# Fitting a helical minibinder to the 4Fe-4S-binding domain of NfuA

How do you cover a surface that mixes greasy side chains, tiny residues and charged groups? That is the problem at this site on the 4Fe-4S-binding domain of NfuA, an Fe-S cluster biogenesis protein from Spirochaetota. Burying nonpolar surface is favorable, but polar groups stripped of water need new partners. All structures and binding outcomes here are computational estimates, not measurements.

Target sequence: MSEEINFDELSIVQKLRLIEDKLNQEVRPMLVLDGGDMEIVDLKEDEDGTLLLFIQYLGACNGCPSASTGTLMAIQQYLNVKISDRIEVIPVQ

Starting 90-residue binder: NEEEEEEEEEEDEELVRMILFMMQMLRKARRYMEGDDEGDKEKKREQLEELEEEYEIAMRKREKNDNPKYDRMIAFFEYIIEMFRKLLNQ

In silico complex, binder last:
């Protein structure tokens, strides 16, 4: 365990594990209460150093795409506060 | 000063609290859109009032400091508030 955690220096696998750990702590429990869930599909780092986190939202929601979009926005902001401002959530079908 | 330094640590906690609050409101909005929740218009109005109160707290915090995360938070509140206003139009 490093004394000074620098997220940017972690390997892509280590970054994914940290992101998954944080989502399991506070986000997934809330999604499961409504019978929904989410799954990380991929994590890619682009040339600018932005981390593109591809998430598939797993939930039945007839006619509520705005609520699904809002949930993904919330996940991104949560990760931006807890981990890094460089994380951008990309929805996957 | 020392109270301001403690306030900075509390800001991240406050941002997380606001995010989780908005996730709860999004859960309620989903239920209303799916027809699962039988709450009446009065409950929806009370929830909109809660959203508007938290929105004003975020606005005041934004005025007091230059943390750009509050800009995203404010936009997020506006998105959810509009969602609840549409629900009340039903």

Binder helix 1 runs from target Val81, past Met30 and Ala74, to Asp34 and the loop holding Cys61 and Cys64. Binder helix 3 lies alongside, mainly covering the target helix from Ser66 to Asn80. Each variant is made from, and compared with, the best design so far.

## M23L

The M23L variant is predicted to gain affinity. In the middle of helix 1, Met23 touches target Val27, Met30, Ala74 and Ile75. Leucine trades Ile75 for Thr71 and keeps the rest, while binder Leu26 picks up target Ala67 and binder Gln24 eases off target Met30. Leucine may fill this nonpolar patch with less flexibility to lose. The substitution is carried forward.

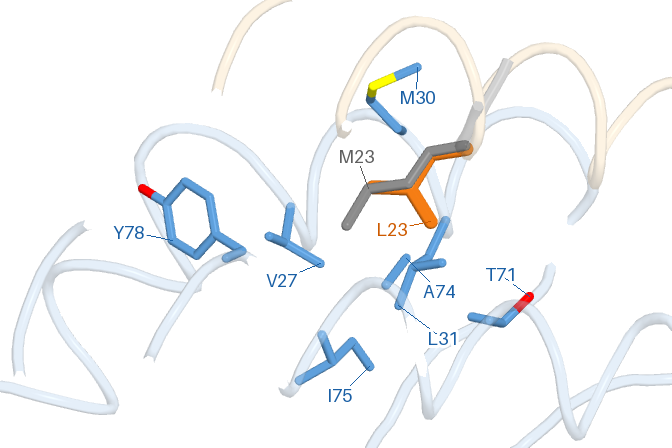
M23L, with the old side chain gray, the new one orange, and target residues including Val27, Met30, Thr71 and Ala74 blue. Dashes in these pictures mark polar contacts in a single prediction; the discussion ignores those that don't recur across predictions.

## L15P+M83N

Checked in silico, L15P+M83N looks like a major downgrade. Binder Leu15 had rested on target Val81, and Met83 on target Ser66 and Ala67, but the variant cannot be placed reliably. Proline could disrupt helix 1 and asparagine offers less nonpolar surface, so either may be responsible.

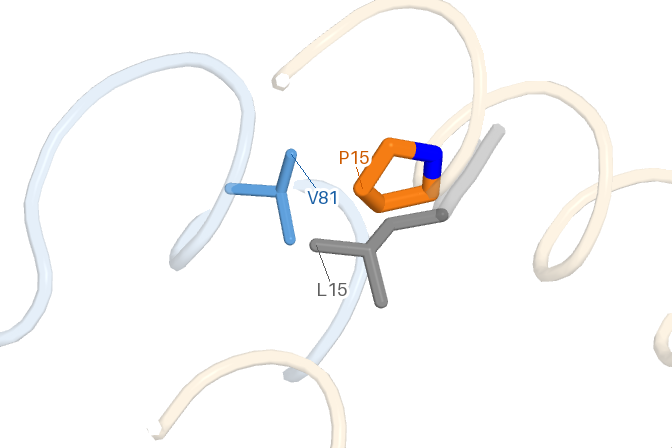
L15P beside target Val81.

## L23R+Q24H

With L23R+Q24H, the binder is predicted to grip far worse, and no trustworthy binding mode emerges. Binder Gln24 only grazed target Met30, whereas Leu23 sat against Val27, Met30, Thr71 and Ala74. Forcing a charge into that largely nonpolar patch is the likelier problem.

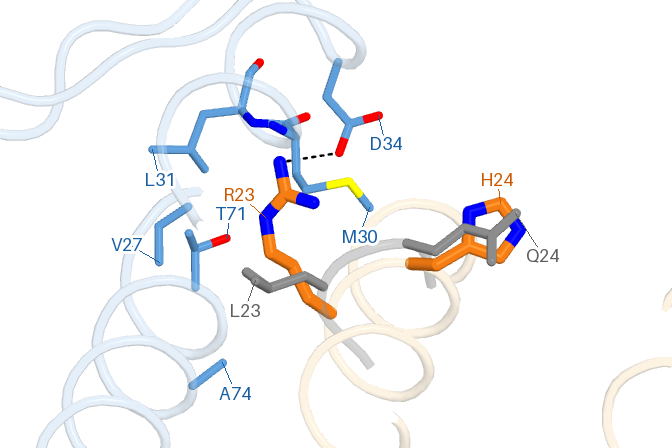
L23R+Q24H near target Val27, Met30, Thr71 and Ala74.

## M33N+M83H

After M33N+M83H, the binder is expected to bind much more loosely. Asn33 gives up methionine's contact with target Cys64, and His83 keeps target Ser66 but loses Ala67. The salt bridge from binder Arg27 to target Asp34 and the hydrogen bond from binder Arg30 to target Tyr57 also disappear. Together, the polar replacements seem to loosen this whole end of the interface.

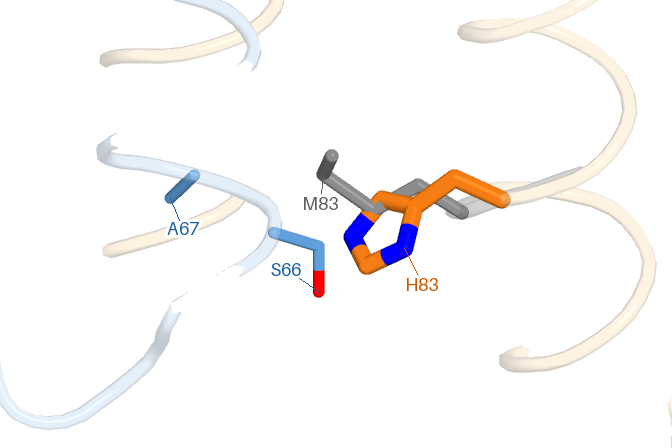
M83H beside target Ser66 and Ala67.

## D12F+V16W+I19V+F76H

The prediction for D12F+V16W+I19V+F76H is strongly affinity-reducing. Binder Asp12, Val16 and Ile19 had lined the target helix between Ala74 and Lys82, while Phe76 covered target Gly70, Met73, Ala74 and Gln77. With no dependable model of the new complex, crowding by tryptophan and the polarity of histidine are only plausible explanations.

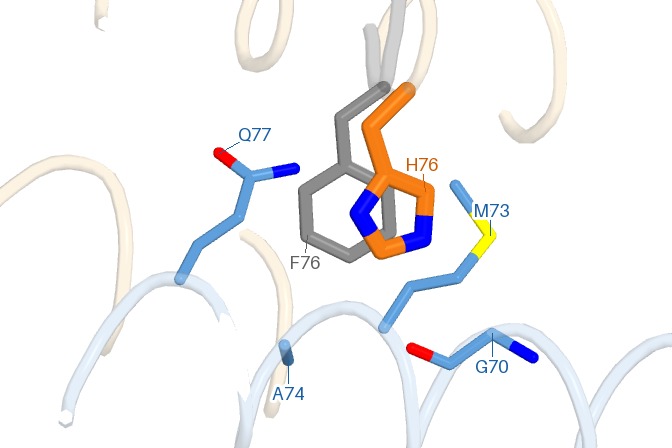
F76H, with the variant laid onto the earlier design's pose, near target Gly70, Met73, Ala74 and Gln77.

## V16W+L20N+L26Y+M83F

The V16W+L20N+L26Y+M83F variant is predicted to lose a great deal of affinity, and its placement is uncertain. Large aromatics replace binder Val16, by target Tyr78, Val81 and Lys82, and binder Leu26 and Met83, both by target Ala67. They may not fit. Asn20 also puts an amide where leucine lay against target Glu26 and Met30.

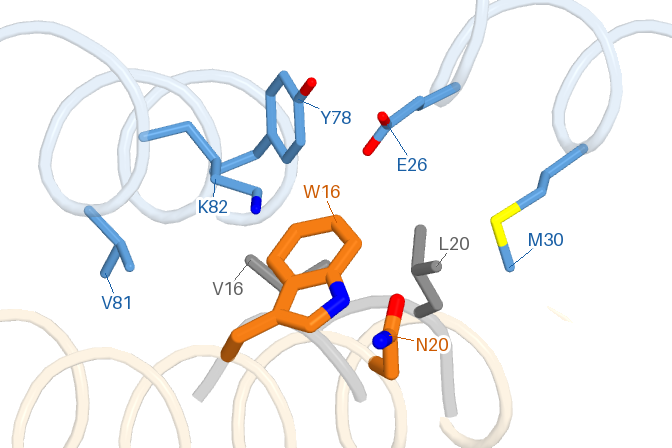
V16W+L20N near target Glu26, Met30, Tyr78, Val81 and Lys82.

## L23F+R30E

In silico, L23F+R30E looks like a large step down. Phe23 touches the same target residues as leucine, though packing shifts along helix 1. Binder Arg30 had paired with target Asp34, hydrogen-bonded to Tyr57 and lain against Cys61, Cys64 and Ala67. Glu30 manages only a hydrogen bond to target Ser68. Reversing the charge near an aspartate is the obvious suspect, but the ring's bulk may contribute.

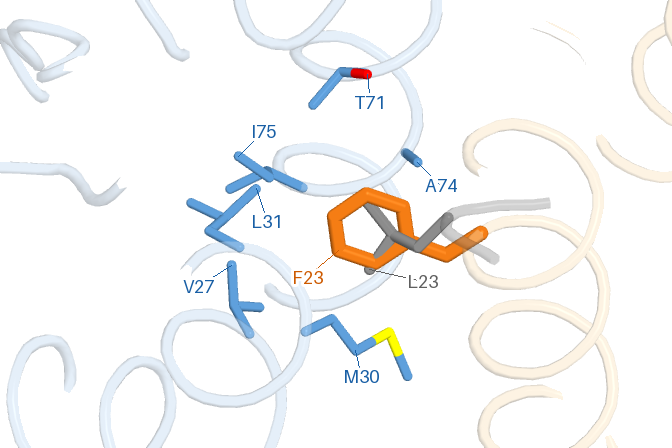
L23F among target Val27, Met30, Thr71 and Ala74.

## R30K+Y79R

With R30K+Y79R, the modelled grip is far weaker. Of arginine's partners, Lys30 retains only target Cys61. On helix 3, Tyr79 had covered target Ser66, Gly70 and Met73 and hydrogen-bonded to the Ser66 backbone. Arg79 finds no lasting contact, and its binder neighbors Phe76 and Met83 lose some packing. Both positions give up interactions, so neither can take the blame alone.

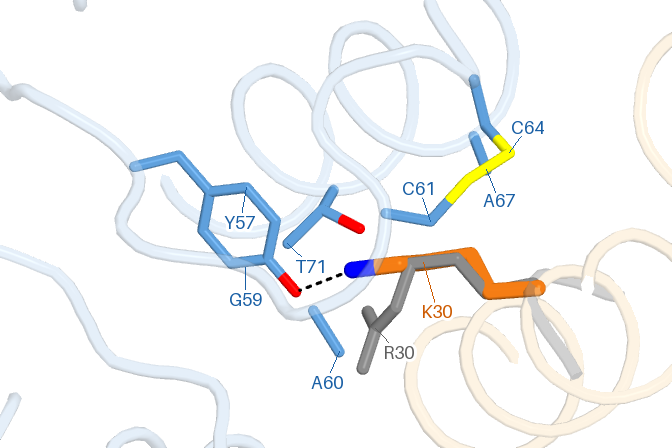
R30K near target Tyr57, Cys61, Cys64 and Ala67.

## I19L+L26H+F76V+M83S

After I19L+L26H+F76V+M83S, binding is predicted to be much looser. Leu19 keeps target Gln77 but loses Ala74 and Tyr78, Val76 no longer reaches target Gly70 or Gln77, and Ser83 merely brushes target Ser66. His26 gains a hydrogen bond to target Thr71, but this and a few new contacts from helix 3 apparently cannot repay the lost packing.

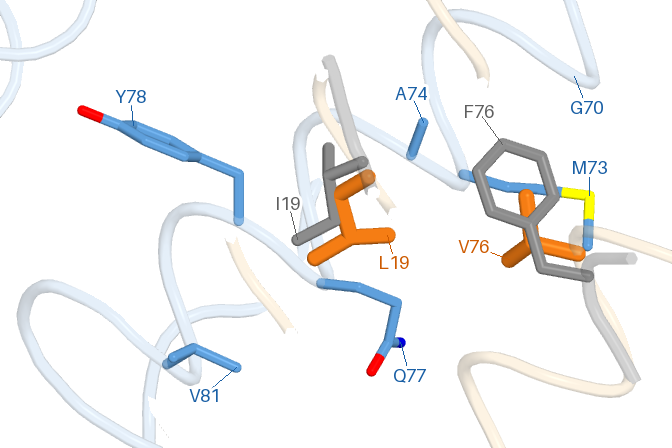
I19L+F76V facing target Gly70, Met73, Ala74, Gln77 and Tyr78.

## L23P+E34K+R72E+F76D

L23P+E34K+R72E+F76D is computed to be sharply affinity-reducing, with no credible docked structure. Proline interrupts helix 1 where leucine met target Val27 and Met30, and Asp76 puts a charge on the surface phenylalanine covered. Glu72 may repel target Asp85, the former partner of Arg72, while Lys34 reverses a charge beside target Cys61. Any of these could hurt.

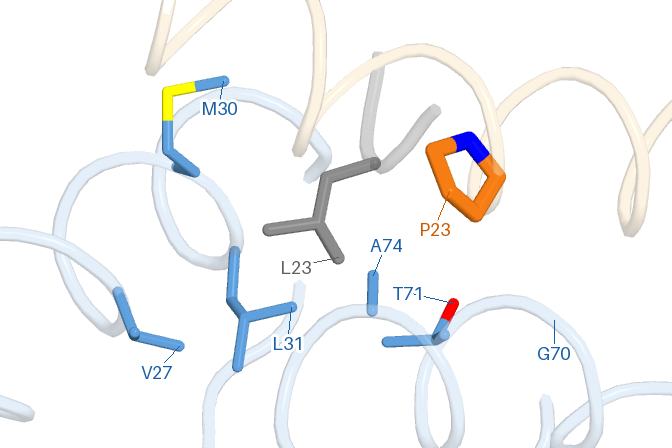
L23P near target Val27, Met30, Thr71 and Ala74.

## I19Q+M33I+E34D+F76D

The I19Q+M33I+E34D+F76D variant is expected to lose affinity heavily, and again its contacts cannot be read with confidence. Binder Met33 and Glu34 had touched target Cys64 and Cys61, respectively. The greater damage probably comes from making binder Ile19 and Phe76 polar, since both helped bury target Ala74.

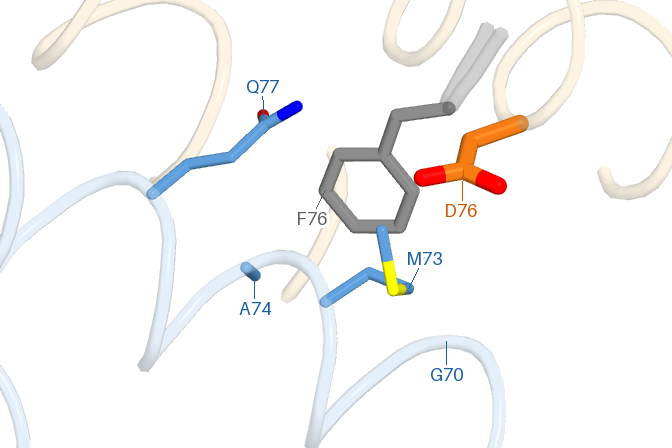
F76D opposite target Gly70, Met73, Ala74 and Gln77.

## Q24W+R30Q+R72L+M83L

Checked computationally, Q24W+R30Q+R72L+M83L looks like a severe downgrade. Trp24 gains packing against target Met30, and Gln30 keeps the hydrogen bond to target Tyr57. However, removing the arginines breaks the salt bridges to target Asp34 and Asp85, and Leu83 loses hold of target Ser66 and Ala67. Those losses seem to outweigh the added aromatic contact.

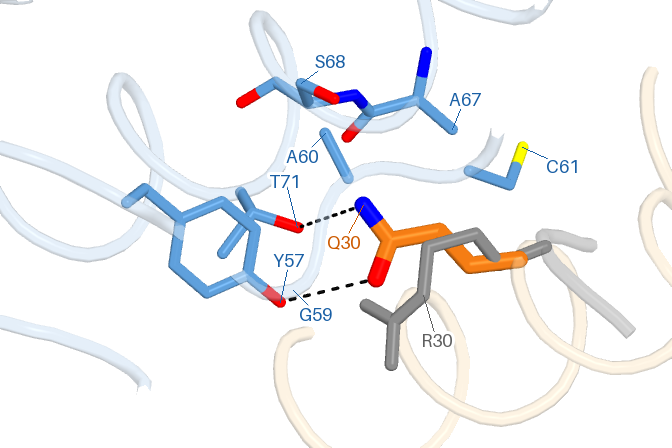
R30Q near target Tyr57, Cys61 and Ala67.

## V16I+L26I

With V16I+L26I, the binder is predicted to grip the target better. Ile16 still meets target Tyr78, Val81 and Lys82, and Ile26 still meets target Ala67 and Gly70, while binder Gln24 regains target Met30. These nearly unchanged contacts do not explain the gain, though an extra carbon at 16 or different branching at 26 might refine the fit. Both substitutions are carried forward.

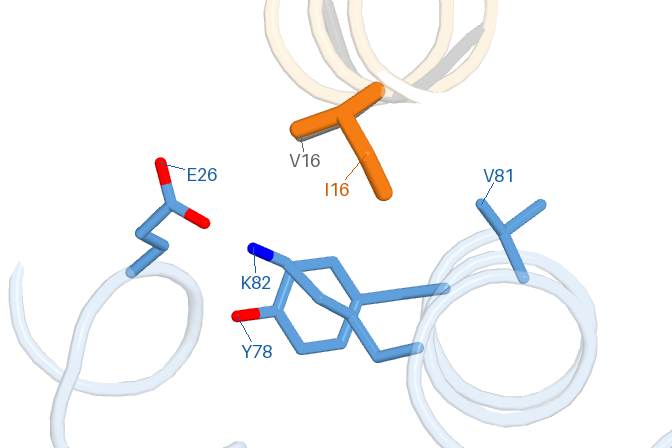
V16I near target Glu26, Tyr78, Val81 and Lys82.

## R27M+R30K+K44L+Y79F

After R27M+R30K+K44L+Y79F, the binder is expected to bind tighter. Met27 gives up arginine's salt bridge to target Asp34 but still lies against that residue, and touches target Leu31 instead of Leu33. Lys30 sheds arginine's packing, keeps its salt bridge to target Asp34 and adds a hydrogen bond to the target Gly59 backbone. Phe79 loses the hydroxyl's bond to target Ser66, yet covers Gly70 as well as Ser66, Thr69 and Met73. Position 44, on helix 2, has no stable target contact either way.

R30K also appeared with Y79R, so its effect may depend on context, or Arg79 may have caused that earlier loss. All four substitutions are carried forward, with none individually credited.

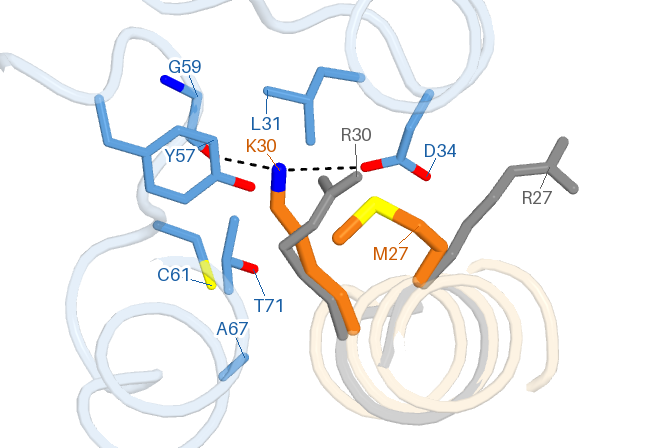
R27M+R30K near target Leu31, Asp34, Tyr57 and Gly59.

## R72H+M73F

The predicted effect of R72H+M73F is affinity-reducing. On helix 3, Arg72 had a salt bridge to target Asp85 and a backbone hydrogen bond with target Gln77, whereas His72 only skims Gln77. Binder position 73 hardly reaches the target before or after. Although binder Ile19 gains target Val81, losing arginine's reach and charge probably matters more.

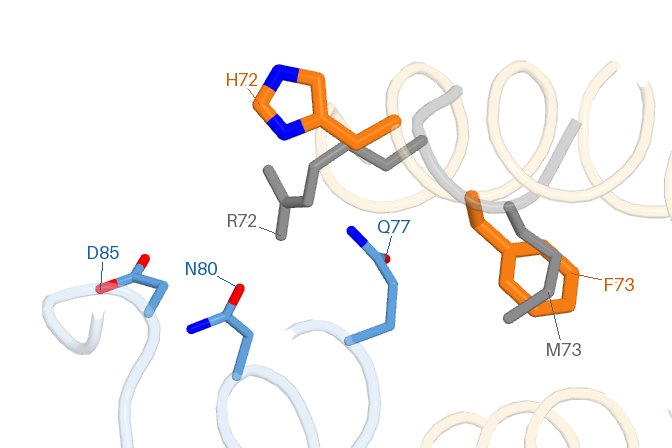
R72H+M73F near target Gln77, Asn80 and Asp85.

## I19V

The I19V variant is predicted to keep about the same affinity. Valine contacts target Ala74, Gln77 and Tyr78 just as isoleucine does, although binder Leu20 loses target Met30. This suggests that I19V alone did not drive the loss in D12F+V16W+I19V+F76H. With no clear gain, Ile19 stays.

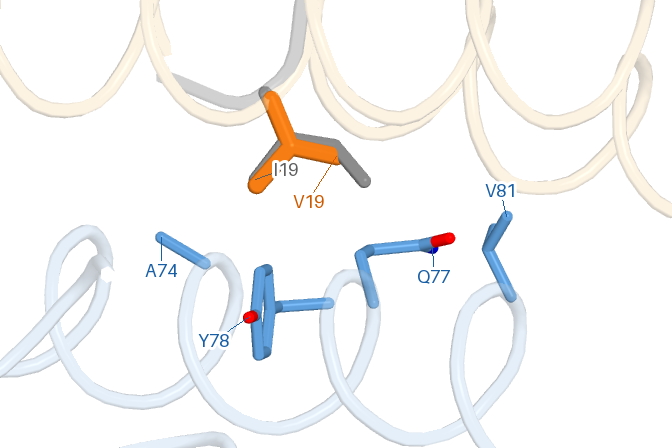
I19V beside target Ala74, Gln77, Tyr78 and Val81.

## The resulting design

The best design overall carries V16I+M23L+L26I+R27M+R30K+K44L+Y79F. It is predicted to bind far better than the start, with a confidently modelled interface.

Final sequence: NEEEEEEEEEEDEELIRMILFMLQMIMKAKRYMEGDDEGDKEKLREQLEELEEEYEIAMRKREKNDNPKYDRMIAFFEFIIEMFRKLLNQ

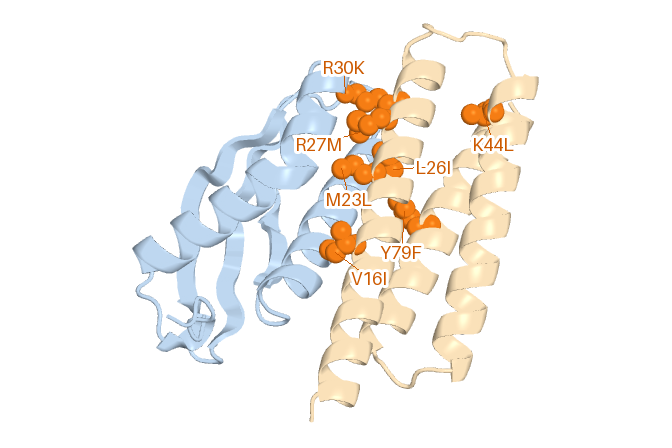
The final complex, with the target pale blue, the binder pale orange and the side chains that differ from the start as orange spheres.

## What this target wants from a binder

The predictions favor medium-sized nonpolar side chains along binder helix 1: isoleucine at 16 and 26, isoleucine or valine at 19, leucine at 20 and 23, and methionine at 27. Only Leu23 is isolated as an improvement. On helix 3, they favor phenylalanines at 76 and 79 over target Gly70 and Met73. Binder Met33 and Met83 complete the cover at target Cys64, Ser66 and Ala67.

Around that core, the favored design keeps positive charges at binder 30 and 31 for target Asp34, and at binder 72 for target Asp85.

The changes to avoid, inferred from combined substitutions, are prolines in helix 1, polar or charged replacements in the nonpolar core, large aromatics at 16, 23 or 26, and loss of the positive charge at 30 or 72.